Client: The target is a lipoprotein from Cytophagales, possibly one domain of it: MKFRLSYVFMVCILAAIVSCKKPNKTTDKPVVIKSLWQVDAKKSYASEEKVVIKFKNISPQALTIYDPLMVEVEQKLANEGSKTQWKKVRWLYCPCGASCPPPPRTMDIDQDQTKTFVWNKIEKWCDAQGKTAQQKATQGTYRLKLTYKNPKTSEREIHYQEFNIE

The starting nanobody is: QVQLQESGGGLVQPGGSLRLSCAASGSISSILNMGWYRQPPGKQREWVATIYSSGSTYYADSVKGRFAISRDNAKNTVYLQMNDLKPEDTAVYYCNALGILDASWGQGTQVTVSS

Modelled complex:
Amino acid sequence: MKFRLSYVFMVCILAAIVSCKKPNKTTDKPVVIKSLWQVDAKKSYASEEKVVIKFKNISPQALTIYDPLMVEVEQKLANEGSKTQWKKVRWLYCPCGASCPPPPRTMDIDQDQTKTFVWNKIEKWCDAQGKTAQQKATQGTYRLKLTYKNPKTSEREIHYQEFNIE
Amino acid sequence: QVQLQESGGGLVQPGGSLRLSCAASGSISSILNMGWYRQPPGKQREWVATIYSSGSTYYADSVKGRFAISRDNAKNTVYLQMNDLKPEDTAVYYCNALGILDASWGQGTQVTVSS
Repeated sequence: MKFRLSYVFMVCILAAIVSCKKPNKTTDKPVVIKSLWQVDAKKSYASEEKVVIKFKNISPQALTIYDPLMVEVEQKLANEGSKTQWKKVRWLYCPCGASCPPPPRTMDIDQDQTKTFVWNKIEKWCDAQGKTAQQKATQGTYRLKLTYKNPKTSEREIHYQEFNIE
Repeated sequence: QVQLQESGGGLVQPGGSLRLSCAASGSISSILNMGWYRQPPGKQREWVATIYSSGSTYYADSVKGRFAISRDNAKNTVYLQMNDLKPEDTAVYYCNALGILDASWGQGTQVTVSS
């Protein structure tokens, strides 16, 4: 009787633990771009959440991206007439006042490899005194600009990945 | 988030060698390059060497031919081999890792070159 009672208690404990878990919210479904990229991103990121955007090469060959350390993120501004205006998000490639390494012009992403963009939503720049200044990015609509080489034509192509910061 | 842990600093005589190590952990897939900066006494932090995910390496002019940066992808570790050390190489050496709009830094390791 002791072993069978023990098994019953074990089962009840496990069942109670499982039933107390909250389900996670659904994640946005990845988007396929021109049979080249599978993009995994949320439409919106909470104020305490980092921006995470993943680019998976789903093509049969390596894909080249341009200026991988100088990838632009832009914030949508109020319209000027019929035109949408965008402002570059400020960020520091190297410390203020330091000598800097030359940035890579390109990076290859092999078949089935994923490159991940992570942004903690902090802008950074060098102030007039040459010191690092920073501020939290404001709520609004943003886009990440991915520039890549079209593998068929060898021409530069741009994908904009829009997202919101709440 | 990427965490970086440096090791291998110390005291060495001029002409000597040291090898610095920097182990990366956390969000490794977000890293585009890793490298080394140094801060000499009383000076601003300056770039030393960088290795990109492609394997390409770059060096500041002051260390070319004496320092070599390398990577062990299996260990997620970057090394700085420092040869023919000079008193002006005395500094706190910082490892860094760069991603897109993200930078991580180690806490630094002291290198002192003195007779």

How does it sit?

Consultant: Every structure and outcome here is computed, not measured. Numbering is sequential along each chain, not an antibody scheme. The nanobody's framework and CDR2 lie along the target's proline-rich loop, from Pro95 to Pro104. CDR1 meets target Lys115 and Thr116, and CDR3 covers a hydrophobic patch including Val71, Trp91 and Phe117.

Client: Binder Tyr52 in CDR2 hydrogen-bonds to the backbone of target Pro102 and rests against Pro104. Is Y52V a good or bad idea for binding?

Consultant: Bad idea; predicted binding drops sharply, and the variant finds no reliable placement. Valine probably lacks both the reach to cover the prolines and a hydroxyl for that bond.

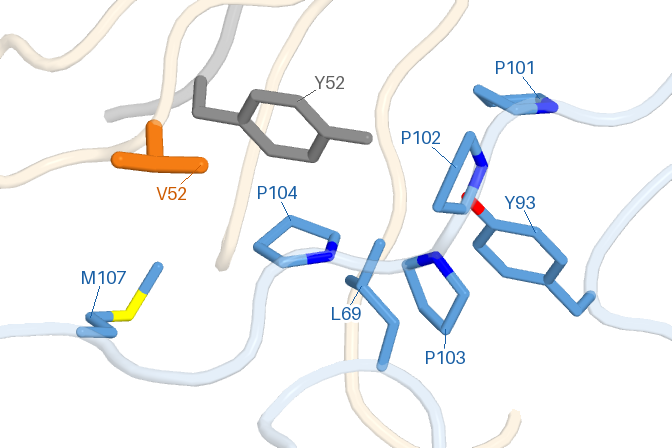
Y52V near target Pro102 and Pro104, with the old side chain gray, the new one orange and target residues blue. Throughout, dashed lines are the polar contacts of just the one model drawn; only those that persist from model to model count as bonds in the text.

Client: In CDR3, Ile100 touches target Val71 and Phe117. Does I100F reduce binding?

Consultant: No, it increases predicted binding. The ring adds target Ile65, Pro68 and Thr116, probably filling the pocket better. Binder Ser29 gains a backbone bond to Thr116, though binder Trp47 loses one to target Ser99. This becomes the working design, the baseline for what follows.

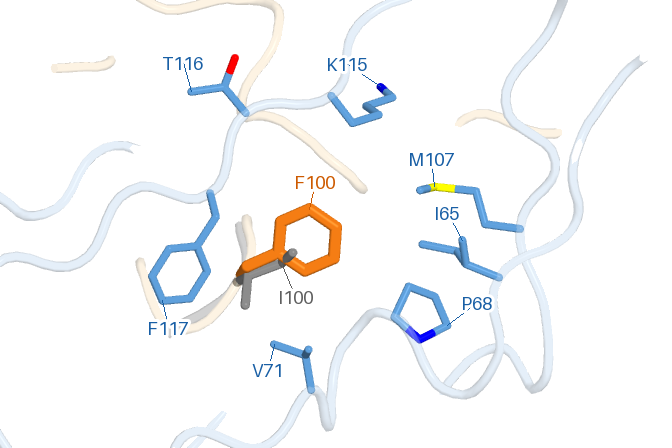
I100F among target Ile65, Pro68, Val71 and Phe117.

Client: With Phe100 in that pocket, does the F100E variant hold on as well?

Consultant: No, it is predicted to hold far less well, with no dependable binding position. Burying a charge among hydrophobic side chains is probably too costly.

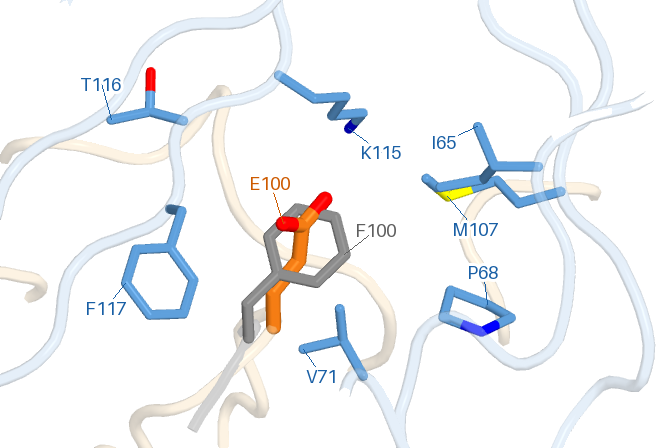
F100E, laid onto the earlier design's pose, near target Ile65, Val71 and Phe117.

Client: Ser53 in CDR2 only grazes target Met107. Is S53F good or bad?

Consultant: Neither, really. Predicted binding holds steady. The ring lies against target Met107 and Lys115, while binder Ala103 leaves target Trp91. The added contact apparently brings no net gain, so serine stays.

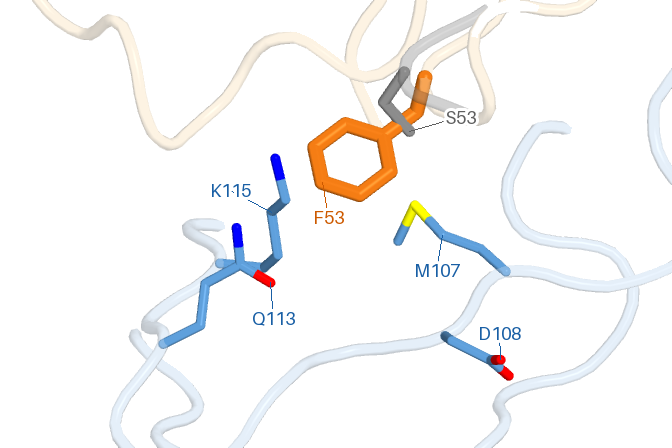
S53F beside target Met107 and Lys115.

Client: Asp102 in CDR3 brushes target Trp91 and Val118. Does D102L reduce binding?

Consultant: No, computed binding holds. Leucine meets target Val118 and Asn120, but this seems a peripheral position. Aspartate stays.

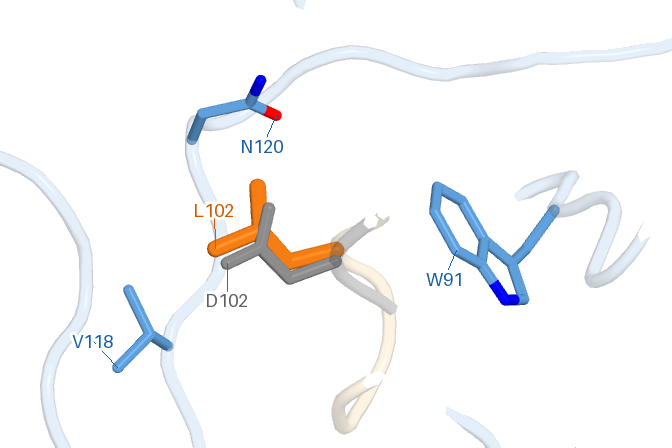
D102L near target Trp91, Val118 and Asn120.

Client: Ser29 in CDR1 bonds to target Thr116 through both backbone and side chain. Does S29N hold on as well?

Consultant: Yes, about as well in the prediction. Only the backbone bond survives, suggesting the serine hydroxyl is dispensable. The working design is unchanged.

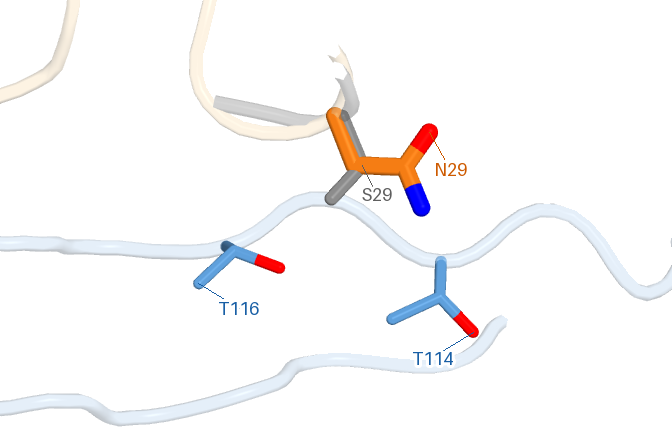
S29N beside target Thr114 and Thr116.

Client: Ala103 in CDR3 sits against target Trp91. Is A103Y a good idea?

Consultant: No; predicted binding drops. Tyrosine contacts target Tyr93 and Cys94 and bonds to their backbones, but binder Phe100 loses target Ile65, and binder Gln1 its bond to target Lys50. The bulk may shift the nanobody's seating.

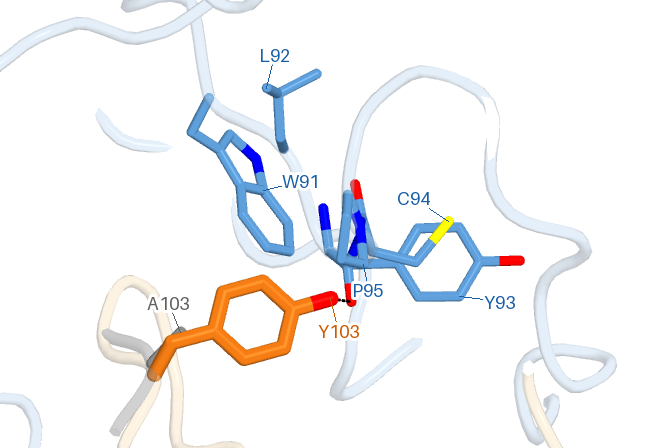
A103Y near target Trp91, Tyr93 and Cys94.

Client: Asn33 in CDR1 scarcely reaches target Leu69. Does N33Q reduce binding?

Consultant: No, it increases modelled binding. The extra methylene probably helps by letting glutamine settle on Leu69. Binder Leu32 also picks up target Lys115, although Gln1 loses its bond to target Lys50. The substitution joins the working design.

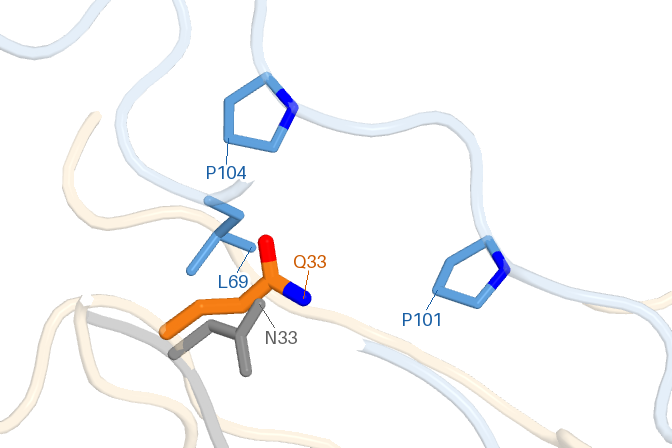
N33Q near target Leu69, Pro101 and Pro104.

Client: Neighboring Leu32 nestles among target Pro68, Leu69, Met107 and Lys115. Does L32N hold on as well?

Consultant: No, less well, by prediction. Asparagine keeps Leu69 and bonds to Lys115, but binder Ser29 and Ile31 lose their bonds to target Thr116 and Lys115. Leucine's hydrophobic fit probably anchors CDR1.

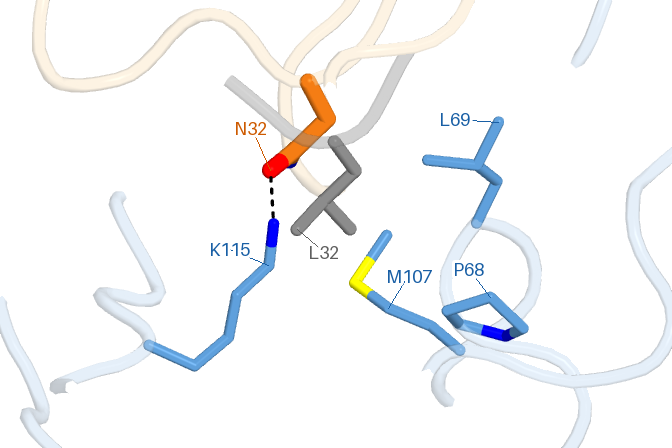
L32N among target Pro68, Leu69, Met107 and Lys115.

Client: Ile28 in CDR1 has no lasting target contact. Is I28V good or bad?

Consultant: Bad; predicted binding drops. Valine makes no lasting contact either, yet binder Phe100 loses target Ile65. The contacts don't really explain it, though Ile28 may support the loop from within.

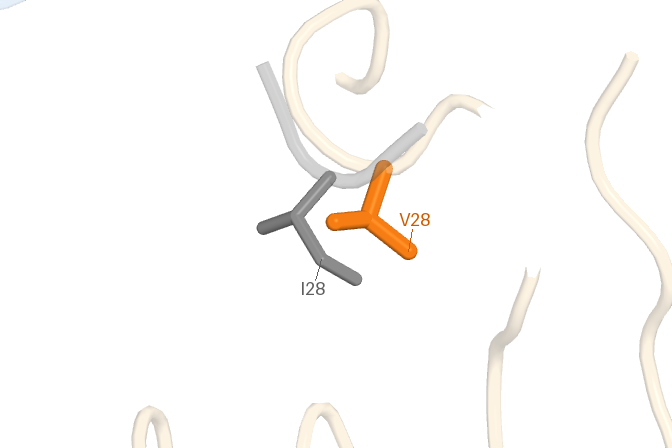
I28V, with no target residue close enough to draw.

Client: Back to Ser29 and its two bonds to target Thr116. Does S29L reduce binding?

Consultant: Yes, it reduces predicted binding. Both bonds go, as does binder Ile31's bond to target Lys115. Binder Leu32 and Leu98 also lose target Pro68 and Leu69, respectively. Since asparagine is tolerated, the backbone pairing may need a small or polar residue here.

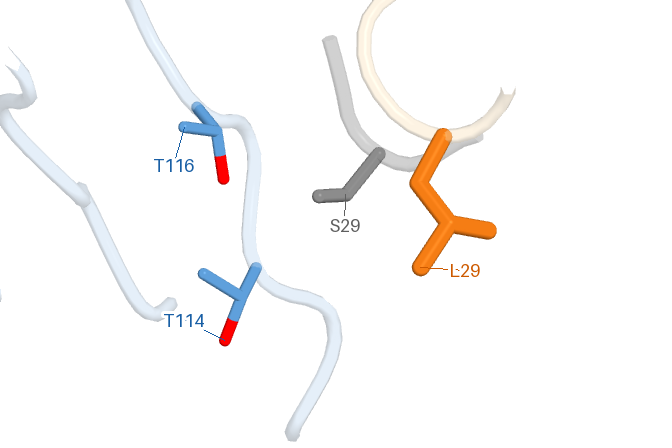
S29L beside target Thr114 and Thr116.

Client: Phe100 now touches target Ile65, Pro68, Val71, Lys115, Thr116 and Phe117. Does F100L hold on as well?

Consultant: No, its predicted hold is weaker. Leucine keeps only Val71 and Phe117, adding target Leu144. Binder Ser29 loses its backbone bond, and binder Leu101 loses Phe117. Like isoleucine, it probably underfills the pocket.

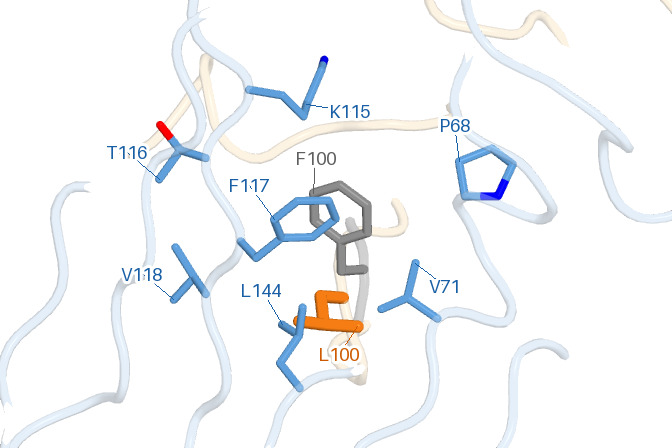
F100L near target Val71, Phe117 and Leu144.

Client: Starting again from Phe100 and those six contacts, is F100W good or bad?

Consultant: Neither. Computed binding holds steady. Tryptophan reaches target Phe55 and Leu146 and bonds to Pro68's backbone, while binder Gln33 bonds to target Tyr93. The pocket seems to accept a larger ring without rewarding it, so phenylalanine stays.

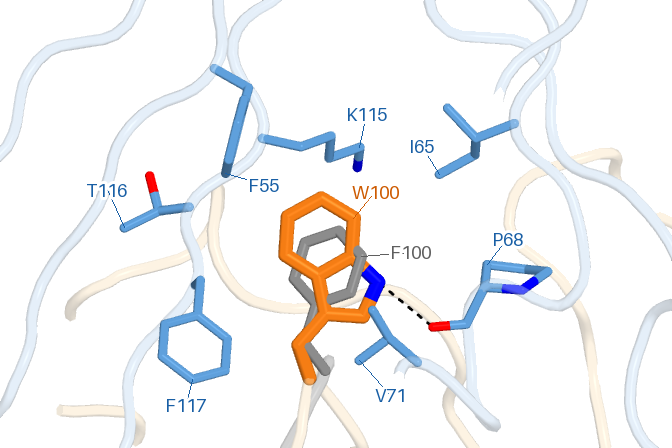
F100W among target Phe55, Ile65, Pro68 and Phe117.

Client: Leu101 in CDR3 lies against target Val73, Trp91, Phe117 and Trp119. Does L101A reduce binding?

Consultant: Yes, predicted binding falls. Alanine retains only the tryptophans, probably leaving a gap, and binder Ile31 loses its bond to target Lys115.

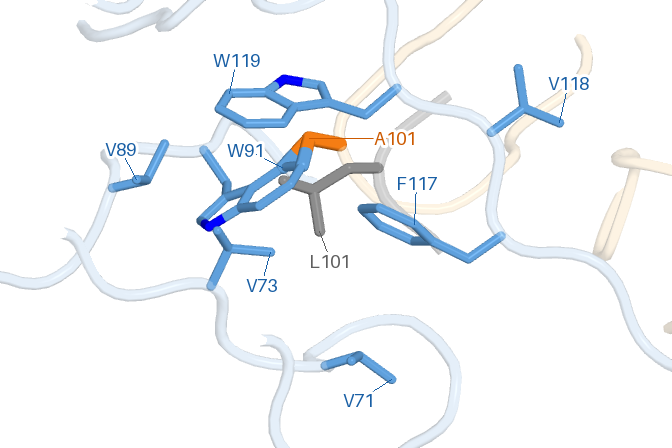
L101A near target Val73, Trp91, Phe117 and Trp119.

Client: Ser30 in CDR1 touches target Thr116. Does S30Y hold on as well?

Consultant: No, less well in the model. Tyrosine adds target Val118, but binder Ser29 and Ile31 lose their bonds to Thr116 and Lys115. The ring probably nudges CDR1 away from that strand.

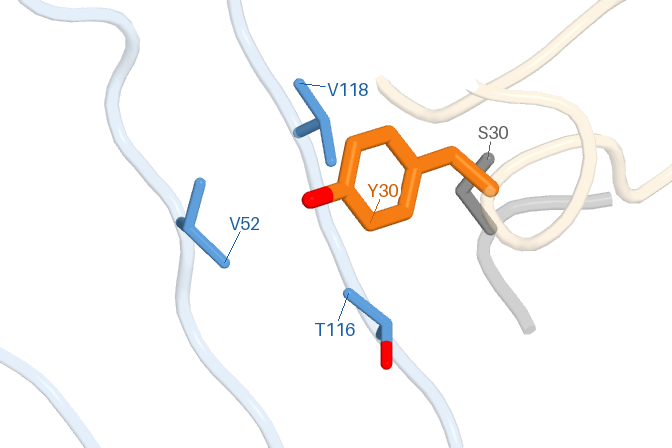
S30Y near target Val52, Thr116 and Val118.

Client: Return to Leu101, against target Val73, Trp91, Phe117 and Trp119. Is L101M good or bad?

Consultant: Good; predicted affinity rises. Methionine keeps all four and adds target Val71, although binder Gln33 slips off target Leu69. The longer, flexible chain probably fits the patch more closely. It enters the working design.

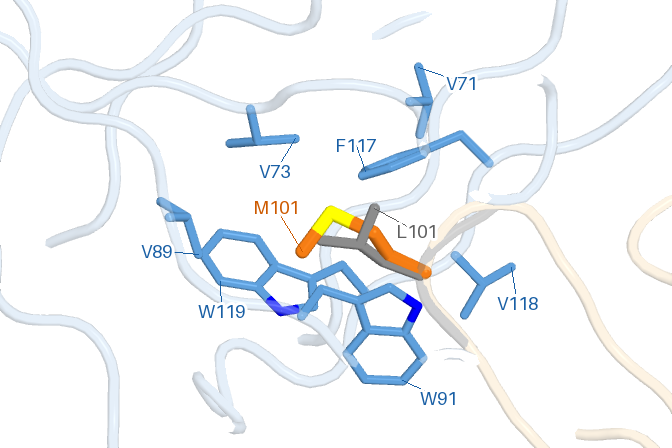
L101M among target Val71, Val73, Trp91, Phe117 and Trp119.

Client: Phe100 still spans its pocket, from target Ile65 to Phe117. Does F100Y reduce binding?

Consultant: Yes, the predicted reduction is large. Tyrosine keeps most contacts, but it and binder Ile31 and Leu32 all lose target Lys115. Binder Gln33 regains target Leu69 and Met101 gains target Val89, without compensating. As tryptophan fits, size alone is an unlikely cause; the hydroxyl may be buried without a partner.

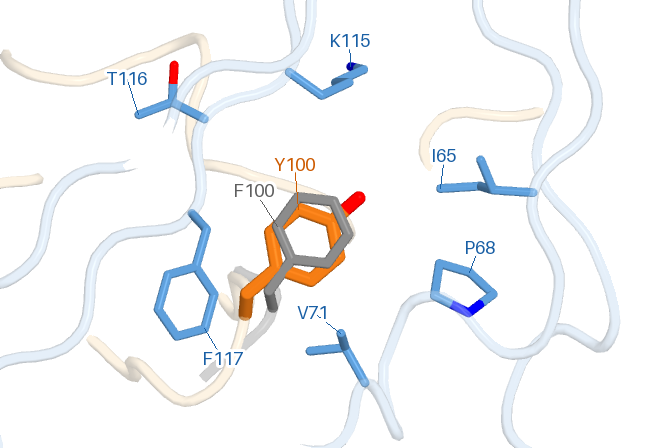
F100Y among target Ile65, Pro68, Val71 and Phe117.

Client: Ser53 still just skims target Met107. Does S53M hold on as well?

Consultant: Yes, predicted binding is about the same. Methionine settles against Met107, but as with phenylalanine, extra contact here seems to count for little. Serine stays.

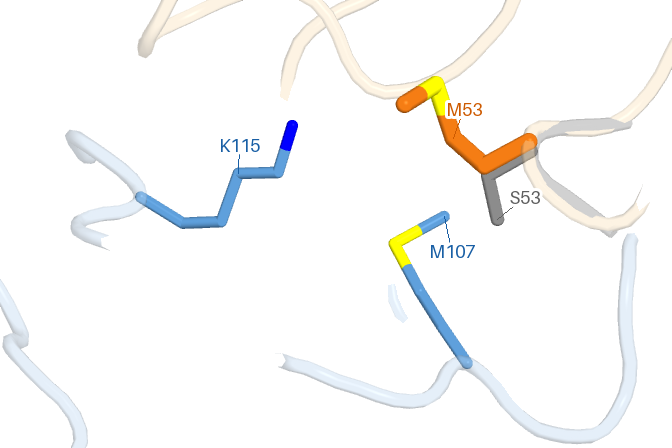
S53M beside target Met107 and Lys115.

Client: Which design comes out best?

Consultant: The one combining I100F, N33Q and L101M, with a confidently modelled interface and far better predicted binding than the start: QVQLQESGGGLVQPGGSLRLSCAASGSISSILQMGWYRQPPGKQREWVATIYSSGSTYYADSVKGRFAISRDNAKNTVYLQMNDLKPEDTAVYYCNALGFMDASWGQGTQVTVSS

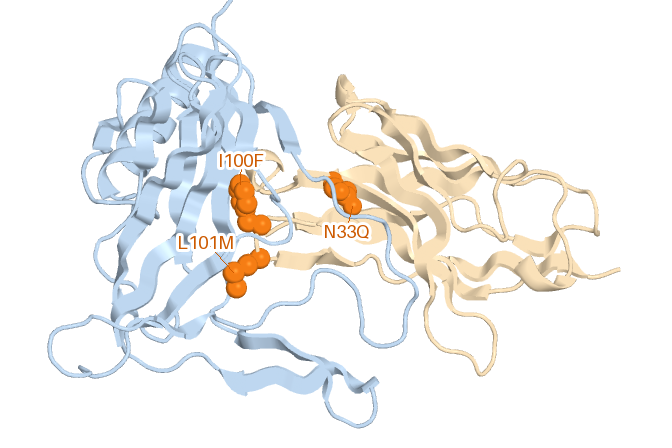
The final complex, with the target pale blue, the binder pale orange and side chains that differ from the start as orange spheres.

Client: What does this target want from a binder?

Consultant: The predictions favor a hydrophobic pair in CDR3: phenylalanine or tryptophan at 100, in the pocket by target Ile65, Val71 and Phe117, and methionine at 101, against target Trp91 and Trp119. Binder Tyr52 covers the proline-rich loop, alongside Tyr37, Trp47, Tyr58 and Trp105, whose importance is untested. In CDR1 they favor isoleucine at 28, leucine at 32, glutamine at 33, serine or asparagine at 29 and serine at 30, preserving the backbone bonds to target Lys115 and Thr116.

They disfavor charge, a hydroxyl or a smaller aliphatic side chain at binder position 100, shrinking 52 or 101, asparagine at 32, leucine at 29, and tyrosine at 30 or 103. Added hydrophobic contact at 53 or 102 brings no predicted gain.